# Fitting a minibinder to RecX

How does a small helical protein settle against a surface that is both oily and charged? This site on the regulatory protein RecX from Aliidiomarina mixes leucine and valine with arginine, lysine and acidic residues, so a binder must cover hydrocarbon without leaving charges cut off from water or a partner.

Target sequence: MNLLSRREHSQAELQTKLQQRGYDAALVEQVIARLAERGLQSDERFTESFIRHRSMQRQGPMKIRAELSKRGIRDELMQAAFAEQALDWVAIATEALARKFNQSAGSCRKEYARRQRFLASRGFSMEHIRAAMAATESDDMEWQSAIF

Starting binder, 93 residues: GSSDDSDDEDIERILRLLIRIAERAKEAKRSGSRAAQEEAAFEIALALNKLFKIIGDDVLEALLERVSRGVEKGRSLEDIRAALEAELRRLAQ

Computed backbone of the complex, before any changes:
């Protein structure tokens, strides 16, 4: 049974749940501060866990940043968490392509555009998309074999 | 024990935490004391913190919605528990 997954929670998430139960903002701030002082809540741990989980689902960094921002995570904290994990987004994008498509686009412009749109929809940057597309094509390209 | 007994124990733990939330929410709704409301809110936050570590986000949201509706409609803790257990067992299938 997959009911028992472990996760961290953001300060904003806890604030929302308590305010939905009718507690005023000042009281909620006091309650969250008490939890944080006891080490029971950490936006740093939440952010690190969120990035790890979503990158394992092969989501790109632009989408992850947008979703963290919606959950009240500050840009400084995001940047620190991304830097600390040092994920290879080109490799993650390449894996996402391999799971979605059997072969590279080759020289077909329509199939190339389709793969670009897929990676863009998952939140990869244009730099990561270009590199992932190039890496996939170089596995099959004769000019790449000629260099080696 | 068996895996069935272990699942029932986990379900009971989740239900105890959800009922604690319901109980404190009912008490906070009735209380005029700020201090009692602050302690009830803190106890609810402690229960939520434990639930975050046990239940996936989509399941927790569904169960918390049932708690909120039951408290709002003035249902007894026994009735709220029965509804939560039915929902939890349905989601486990």
């Amino acid at each position: 049974m997959n009911l028992l997954s472990r996760r961290e929670h953001s300060q904003a998430e806890l604030q929302t749940k308590l305010q939905q139960r009718g507690y005023d903002a000042a009281l909620v701030e006091q309650v969250i501060a008490r939890l944080a002082e006891r080490g029971l809540q950490s936006d740093e741990r939440f952010t690190e866990s969120f990035i790890r989980h979503r990158s394992m689902q092969r989501q790109g960094p632009m989408k992850i940043r947008a979703e963290l921002s919606k959950r009240g995570i500050r840009d400084e904290l995001m940047q620190a968490a991304f830097a600390e994990q040092a994920l290879d987004w080109v490799a993650i994008a390449t894996e996402a392509l391999a799971r979605k498509f059997n072969q590279s686009a080759g020289s077909c412009r329509k199939e190339y555009a389709r793969r670009q749109r897929f990676l863009a929809s998952r939140g990869f940057s244009m730099e990561h998309i270009r590199a992932a597309m190039a890496a996939t094509e170089s596995d099959d390209m004769e000019w790449q074999s000629a260099i080696f | 024990g068996s895996s069935d007994d272990s699942d029932d124990e986990d379900i009971e733990r989740i239900l105890r935490l959800l009922i604690r939330i319901a109980e404190r929410a009912k008490e906070a709704k009735r209380s005029g004391s700020r201090a009692a409301q602050e302690e009830a809110a803190f106890e609810i936050a402690l229960a939520l913190n434990k639930l975050f570590k046990i239940i996936g986000d989509d399941v927790l949201e569904a169960l918390l919605e049932r708690v909120s509706r039951g408290v709002e409609k003035g249902r007894s803790l026994e009735d709220i528990r029965a509804a939560l257990e039915a929902e939890l067992r349905r989601l486990a299938q």

Every structure and outcome here is computed, not measured. Each variant is compared with the parent sequence, the best design so far, and all mutations are in the binder.

## A41S and N49E

In binder helix 2, A41 rests against target Y23, and N49 against target H9. What are A41S and N49E together likely to do to binding?

Likely diminish it greatly. No reliable bound arrangement emerges, so there are no contacts to explain the loss. Burying a new hydroxyl or charge may be costly, but neither mutation can be singled out.

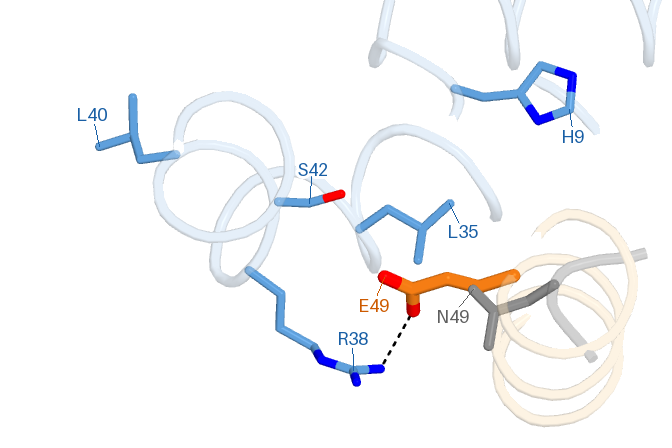
N49E, with the old side chain gray, the new one orange, and target H9, L35, R38, L40 and S42 blue. The close-ups each come from a single predicted structure, whose polar contacts are dashed; only those that persist from model to model count as bonds in the text.

## I54M and L88V

Binder I54 hydrogen-bonds backbone to backbone with target L4 and S5, while L88, in binder helix 4, has no stable target contact. True or false: I54M with L88V strengthens predicted binding.

False; it is essentially unchanged. M54 keeps the backbone bonds, which plausibly need no particular side chain, and V88 only grazes target L3.

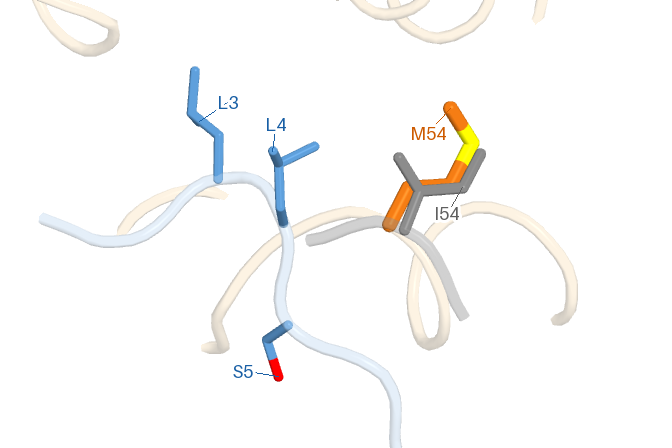
I54M beside target L3, L4 and S5.

## L46D

L46, in binder helix 2, lies against target L35. If L46D were made, would you expect a stronger or weaker binder?

Much weaker, by prediction, and the binder cannot be placed with confidence. Aspartate's short side chain probably forces a charge against the target's leucine.

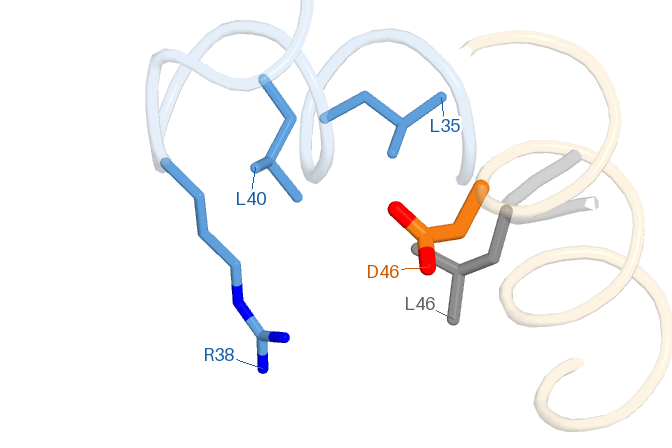
L46D near target L35, R38 and L40.

## F52G

Near the end of binder helix 2, F52 touches target R7, H9, E13, L14 and K17. What's F52G likely to do to binding?

Likely enhance it, and this variant becomes the parent sequence. G52 hydrogen-bonds backbone to backbone with target R7. Binder I44 and L46 gain contact with target R21 and L40, respectively, and the binder's L48 backbone bonds to target H9, although binder N49 loses its packing there. Removing the ring may let the helix seat more closely.

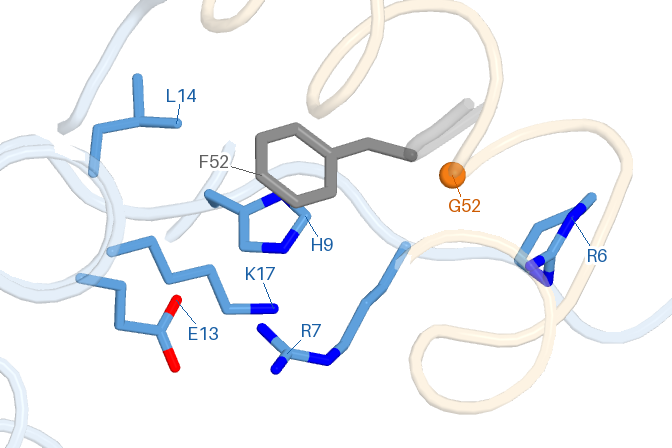
F52G among target R7, H9, E13, L14 and K17.

## L48Y and E65D

Besides its backbone bond, binder L48 leans on target L14 and K17. E65, in binder helix 3, has no lasting target partner. True or false: L48Y with E65D strengthens predicted binding.

True, modelled binding improves, and both mutations join the parent sequence. Y48 lies against target H9, L14 and K17 and hydrogen-bonds to target R21. That arginine also gains a salt bridge to D65 and a backbone hydrogen bond with binder E61, while losing contact with binder I44. Better pairing around R21 may explain the gain, though either mutation could be responsible.

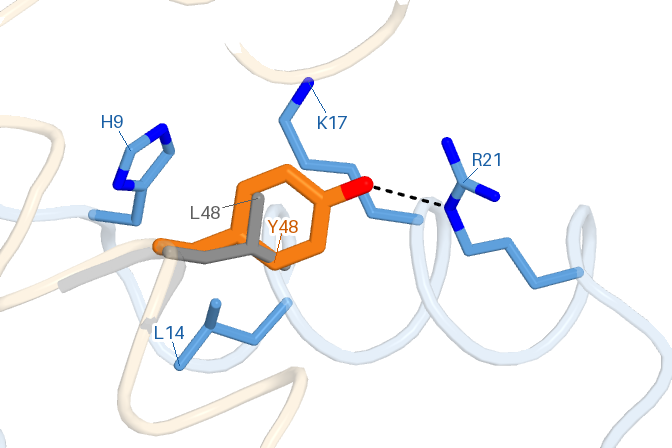
L48Y with target H9, L14, K17 and R21.

## R34W and D57Y

R34, in binder helix 2, forms a salt bridge with target D24 and touches target L27. D57, in binder helix 3, pairs with target R7 and K17 and hydrogen-bonds to target H9. With R34W and D57Y, would you expect a stronger or weaker binder?

Far weaker, in the prediction. W34 spreads over target D24, A26, L27 and Q30, hydrogen-bonding to the last, while Y57 merely rests on target H9. Losing the aspartate's polar network is a plausible cause, but the two effects are not separated.

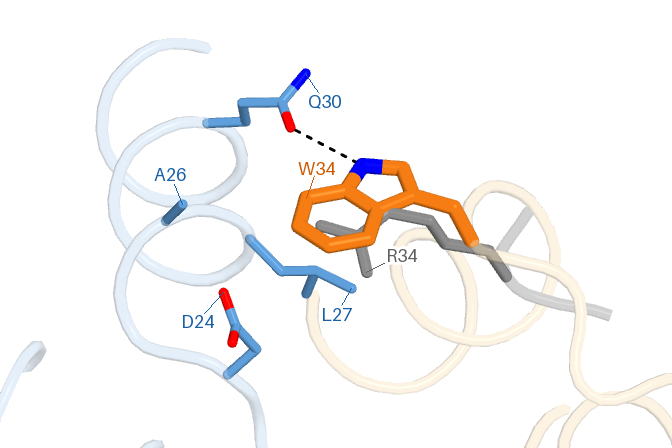
R34W beside target D24, A26, L27 and Q30.

## R34N

The parent sequence still has binder R34 against target D24 and L27. What's R34N likely to do to binding?

Likely nothing. N34 gives up the salt bridge and only brushes target L27. That bridge may be worth little because water competes for both charges.

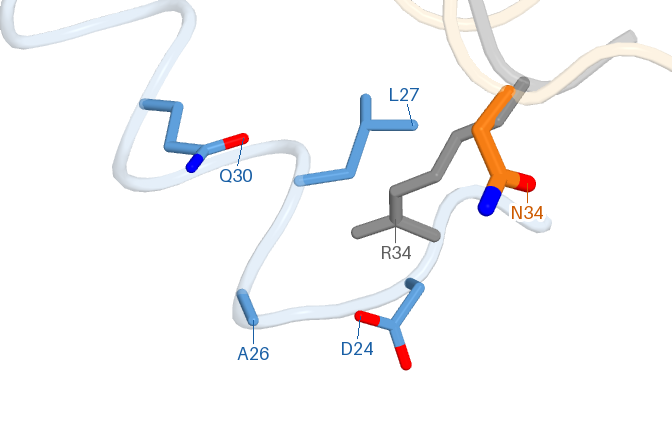
R34N near target D24, A26, L27 and Q30.

## E61D

E61, in binder helix 3, forms salt bridges with target K17 and R21, plus a backbone hydrogen bond with the latter. True or false: E61D strengthens predicted binding.

False; it stays about the same. D61 preserves these interactions, presumably because the target's long, flexible side chains accommodate a shorter acid.

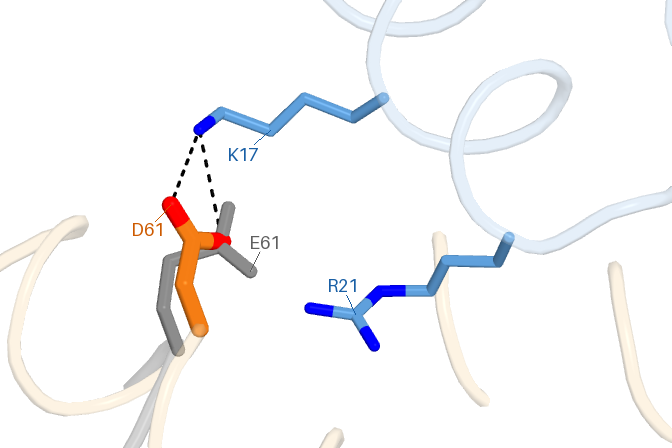
E61D with target K17 and R21.

## Y48Q

Binder Y48 covers target H9, L14 and K17 and hydrogen-bonds to target R21. If Y48Q were made, would you expect a stronger or weaker binder?

Weaker, as computed, so Y48 stays. Q48 retains only the contact with target K17. Glutamine can hydrogen-bond, but apparently lacks the breadth and reach that tyrosine supplies here.

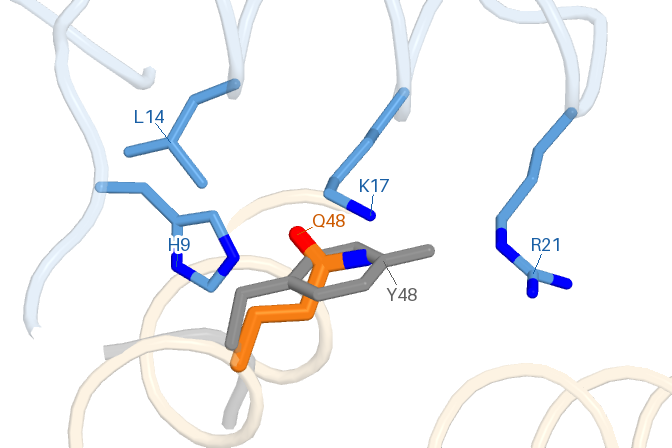
Y48Q among target H9, L14, K17 and R21.

## A92I

A92, in binder helix 4, makes glancing contact with target M1. What's A92I likely to do to binding?

Likely nothing. I92 finds no consistent target partner, although binder K53 gains contact with target R7. Position 92 seems too peripheral for extra hydrocarbon to help.

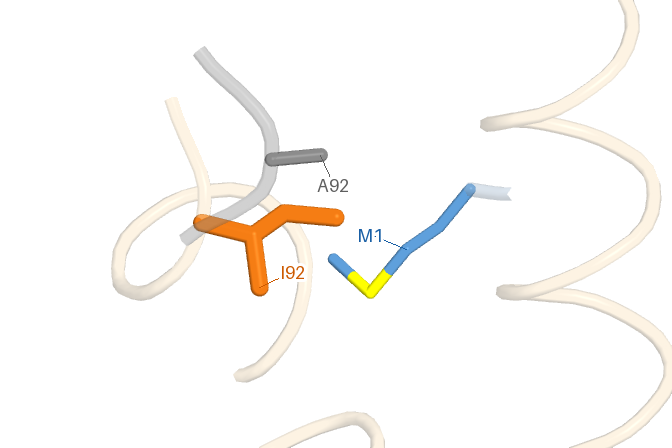
A92I and target M1.

## R34G

Binder R34 reaches target D24 and L27 with a long side chain, which glycine lacks. True or false: R34G strengthens predicted binding.

False; it is essentially unchanged. G34 has only a faint contact with target L27, again suggesting that the salt bridge is dispensable.

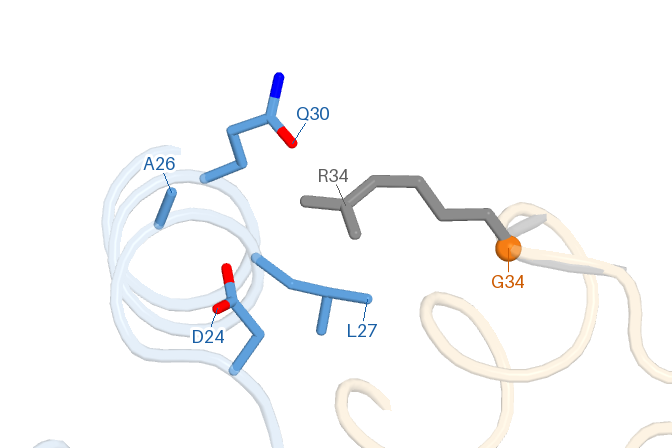
R34G beside target D24, A26, L27 and Q30.

## G52R

Binder G52 bonds through its backbone to the backbone of target R7. Would you expect G52R to give a stronger or weaker binder?

Much weaker, by prediction. R52 touches and hydrogen-bonds to target H9 and pairs with target E13, but brings its positive charge close to target R7. Binder D57 also loses its hydrogen bond to target H9. Repulsion and crowding probably outweigh the new bonds, and crowding would also fit phenylalanine's poorer showing here.

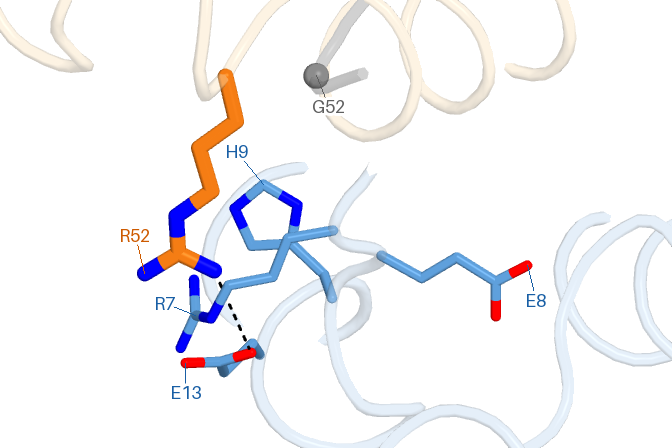
G52R with target R7, E8, H9 and E13.

## R34E

Binder R34 sits against target L27 and offers a positive charge to target D24. What's the charge reversal R34E likely to do to binding?

Likely nothing. E34 just skims target L27, and binder D57 loses its salt bridge to target K17 without evident cost. With asparagine, glycine and glutamate all tolerated, binder position 34 appears undemanding, which points toward D57Y in the earlier pair without clearing tryptophan.

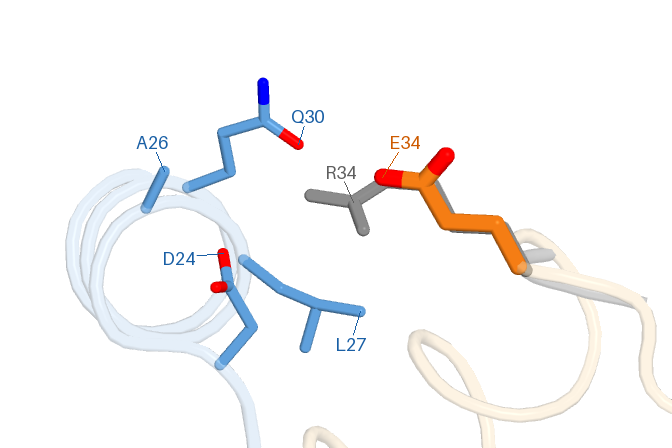
R34E near target D24, A26, L27 and Q30.

## D8E and G56N

D8, in binder helix 1, has no regular target contact, and G56, in a binder loop, lightly touches target S5. True or false: D8E with G56N strengthens predicted binding.

False; it hardly moves. Neither new residue holds on to the target, which probably explains the indifference.

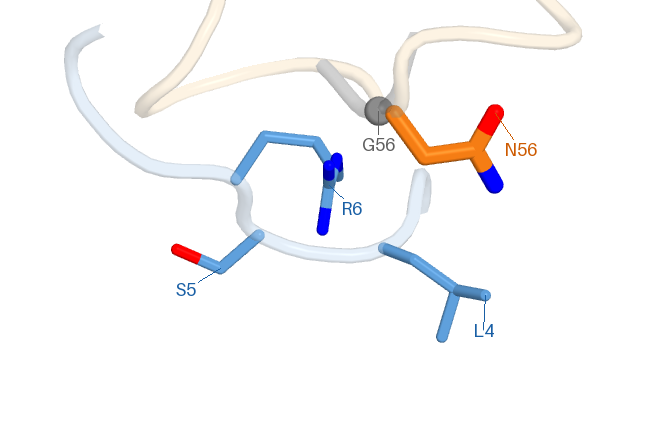
G56N with target L4, S5 and R6.

## S6L and L60I

Neither S6 in binder helix 1 nor L60 in binder helix 3 consistently meets the target. With S6L and L60I, would you expect a stronger or weaker binder?

Neither; the prediction is comparable to before. L6 reaches target M1, while I60 remains unengaged. A contact at the target's possibly mobile chain end may add little.

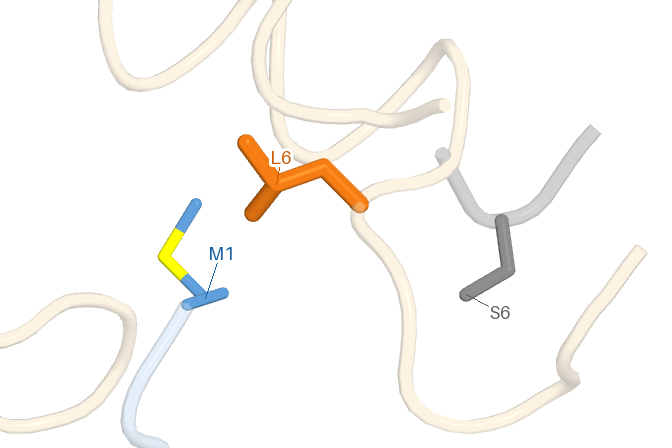
S6L near target M1, with the old binder laid onto the new pose.

## F42Y

F42, in binder helix 2, nestles against the target's V31, R34 and L35. What's F42Y likely to do to binding?

Likely nothing. Y42 keeps that packing and adds a hydrogen bond to target R38, which may only repay the cost of displacing water.

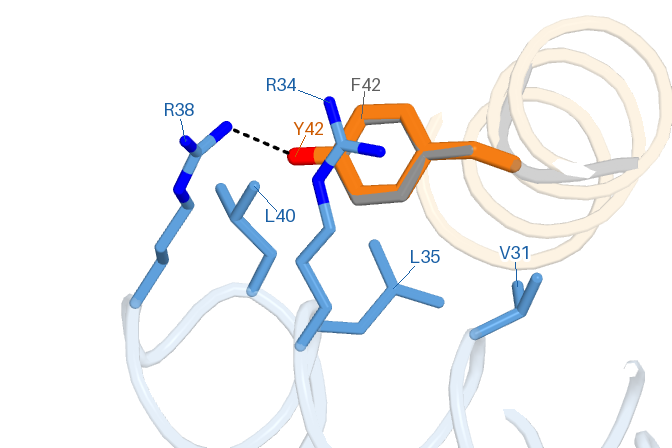
F42Y among target V31, R34, L35, R38 and L40.

## L46R

Binder L46 contacts target L35 and L40. True or false: L46R strengthens predicted binding.

False; it is essentially unchanged. R46 touches both leucines. Unlike aspartate, tried in an earlier parent sequence, arginine can probably offer a hydrocarbon stem while holding its charge away from the patch.

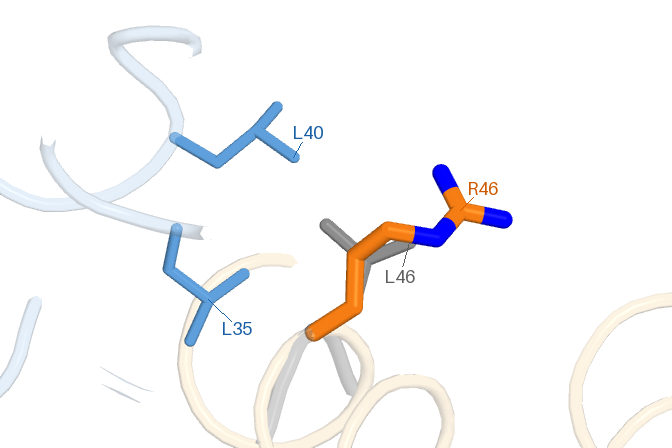
L46R beside target L35 and L40.

## What RecX wants from a binder

The best design carries F52G, L48Y and E65D. It is predicted to bind far better than the starting design, with a confidently modelled interface.

Final sequence: GSSDDSDDEDIERILRLLIRIAERAKEAKRSGSRAAQEEAAFEIALAYNKLGKIIGDDVLEALLDRVSRGVEKGRSLEDIRAALEAELRRLAQ

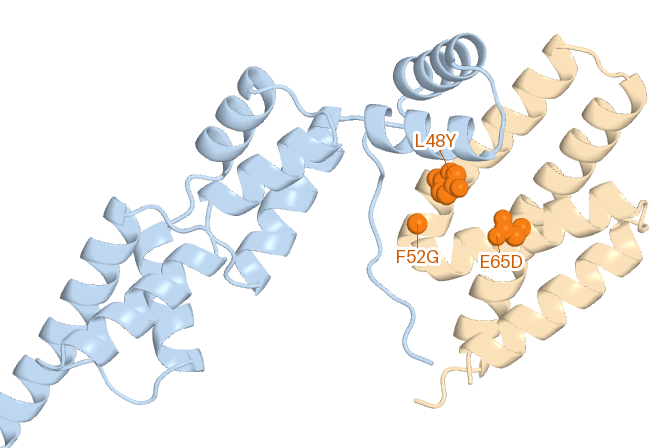
The final complex, with the target pale blue, the binder pale orange, and side chains that differ from the start as orange spheres.

The predictions favor a largely nonpolar face on binder helix 2, where A41, F42, I44, A45 and L46 cover target L18, Y23, V31, L35 and L40. Binder position 42 accepts phenylalanine or tyrosine, and position 46 a side chain with enough hydrocarbon. They also favor tyrosine at 48 and glycine at 52, whose backbone meets that of target R7.

On binder helix 3, the favored design sets acids at 57, 61 and 65 against target R7, K17 and R21, with either acid serving at 61. The single mutations at binder position 34 and those at the periphery bring no predicted gain.

The predictions argue against aspartate at binder position 46, glutamine at 48, and bulk at 52, especially arginine. They also disfavor the pairs A41S with N49E and R34W with D57Y, although each mutation's share of those losses remains uncertain.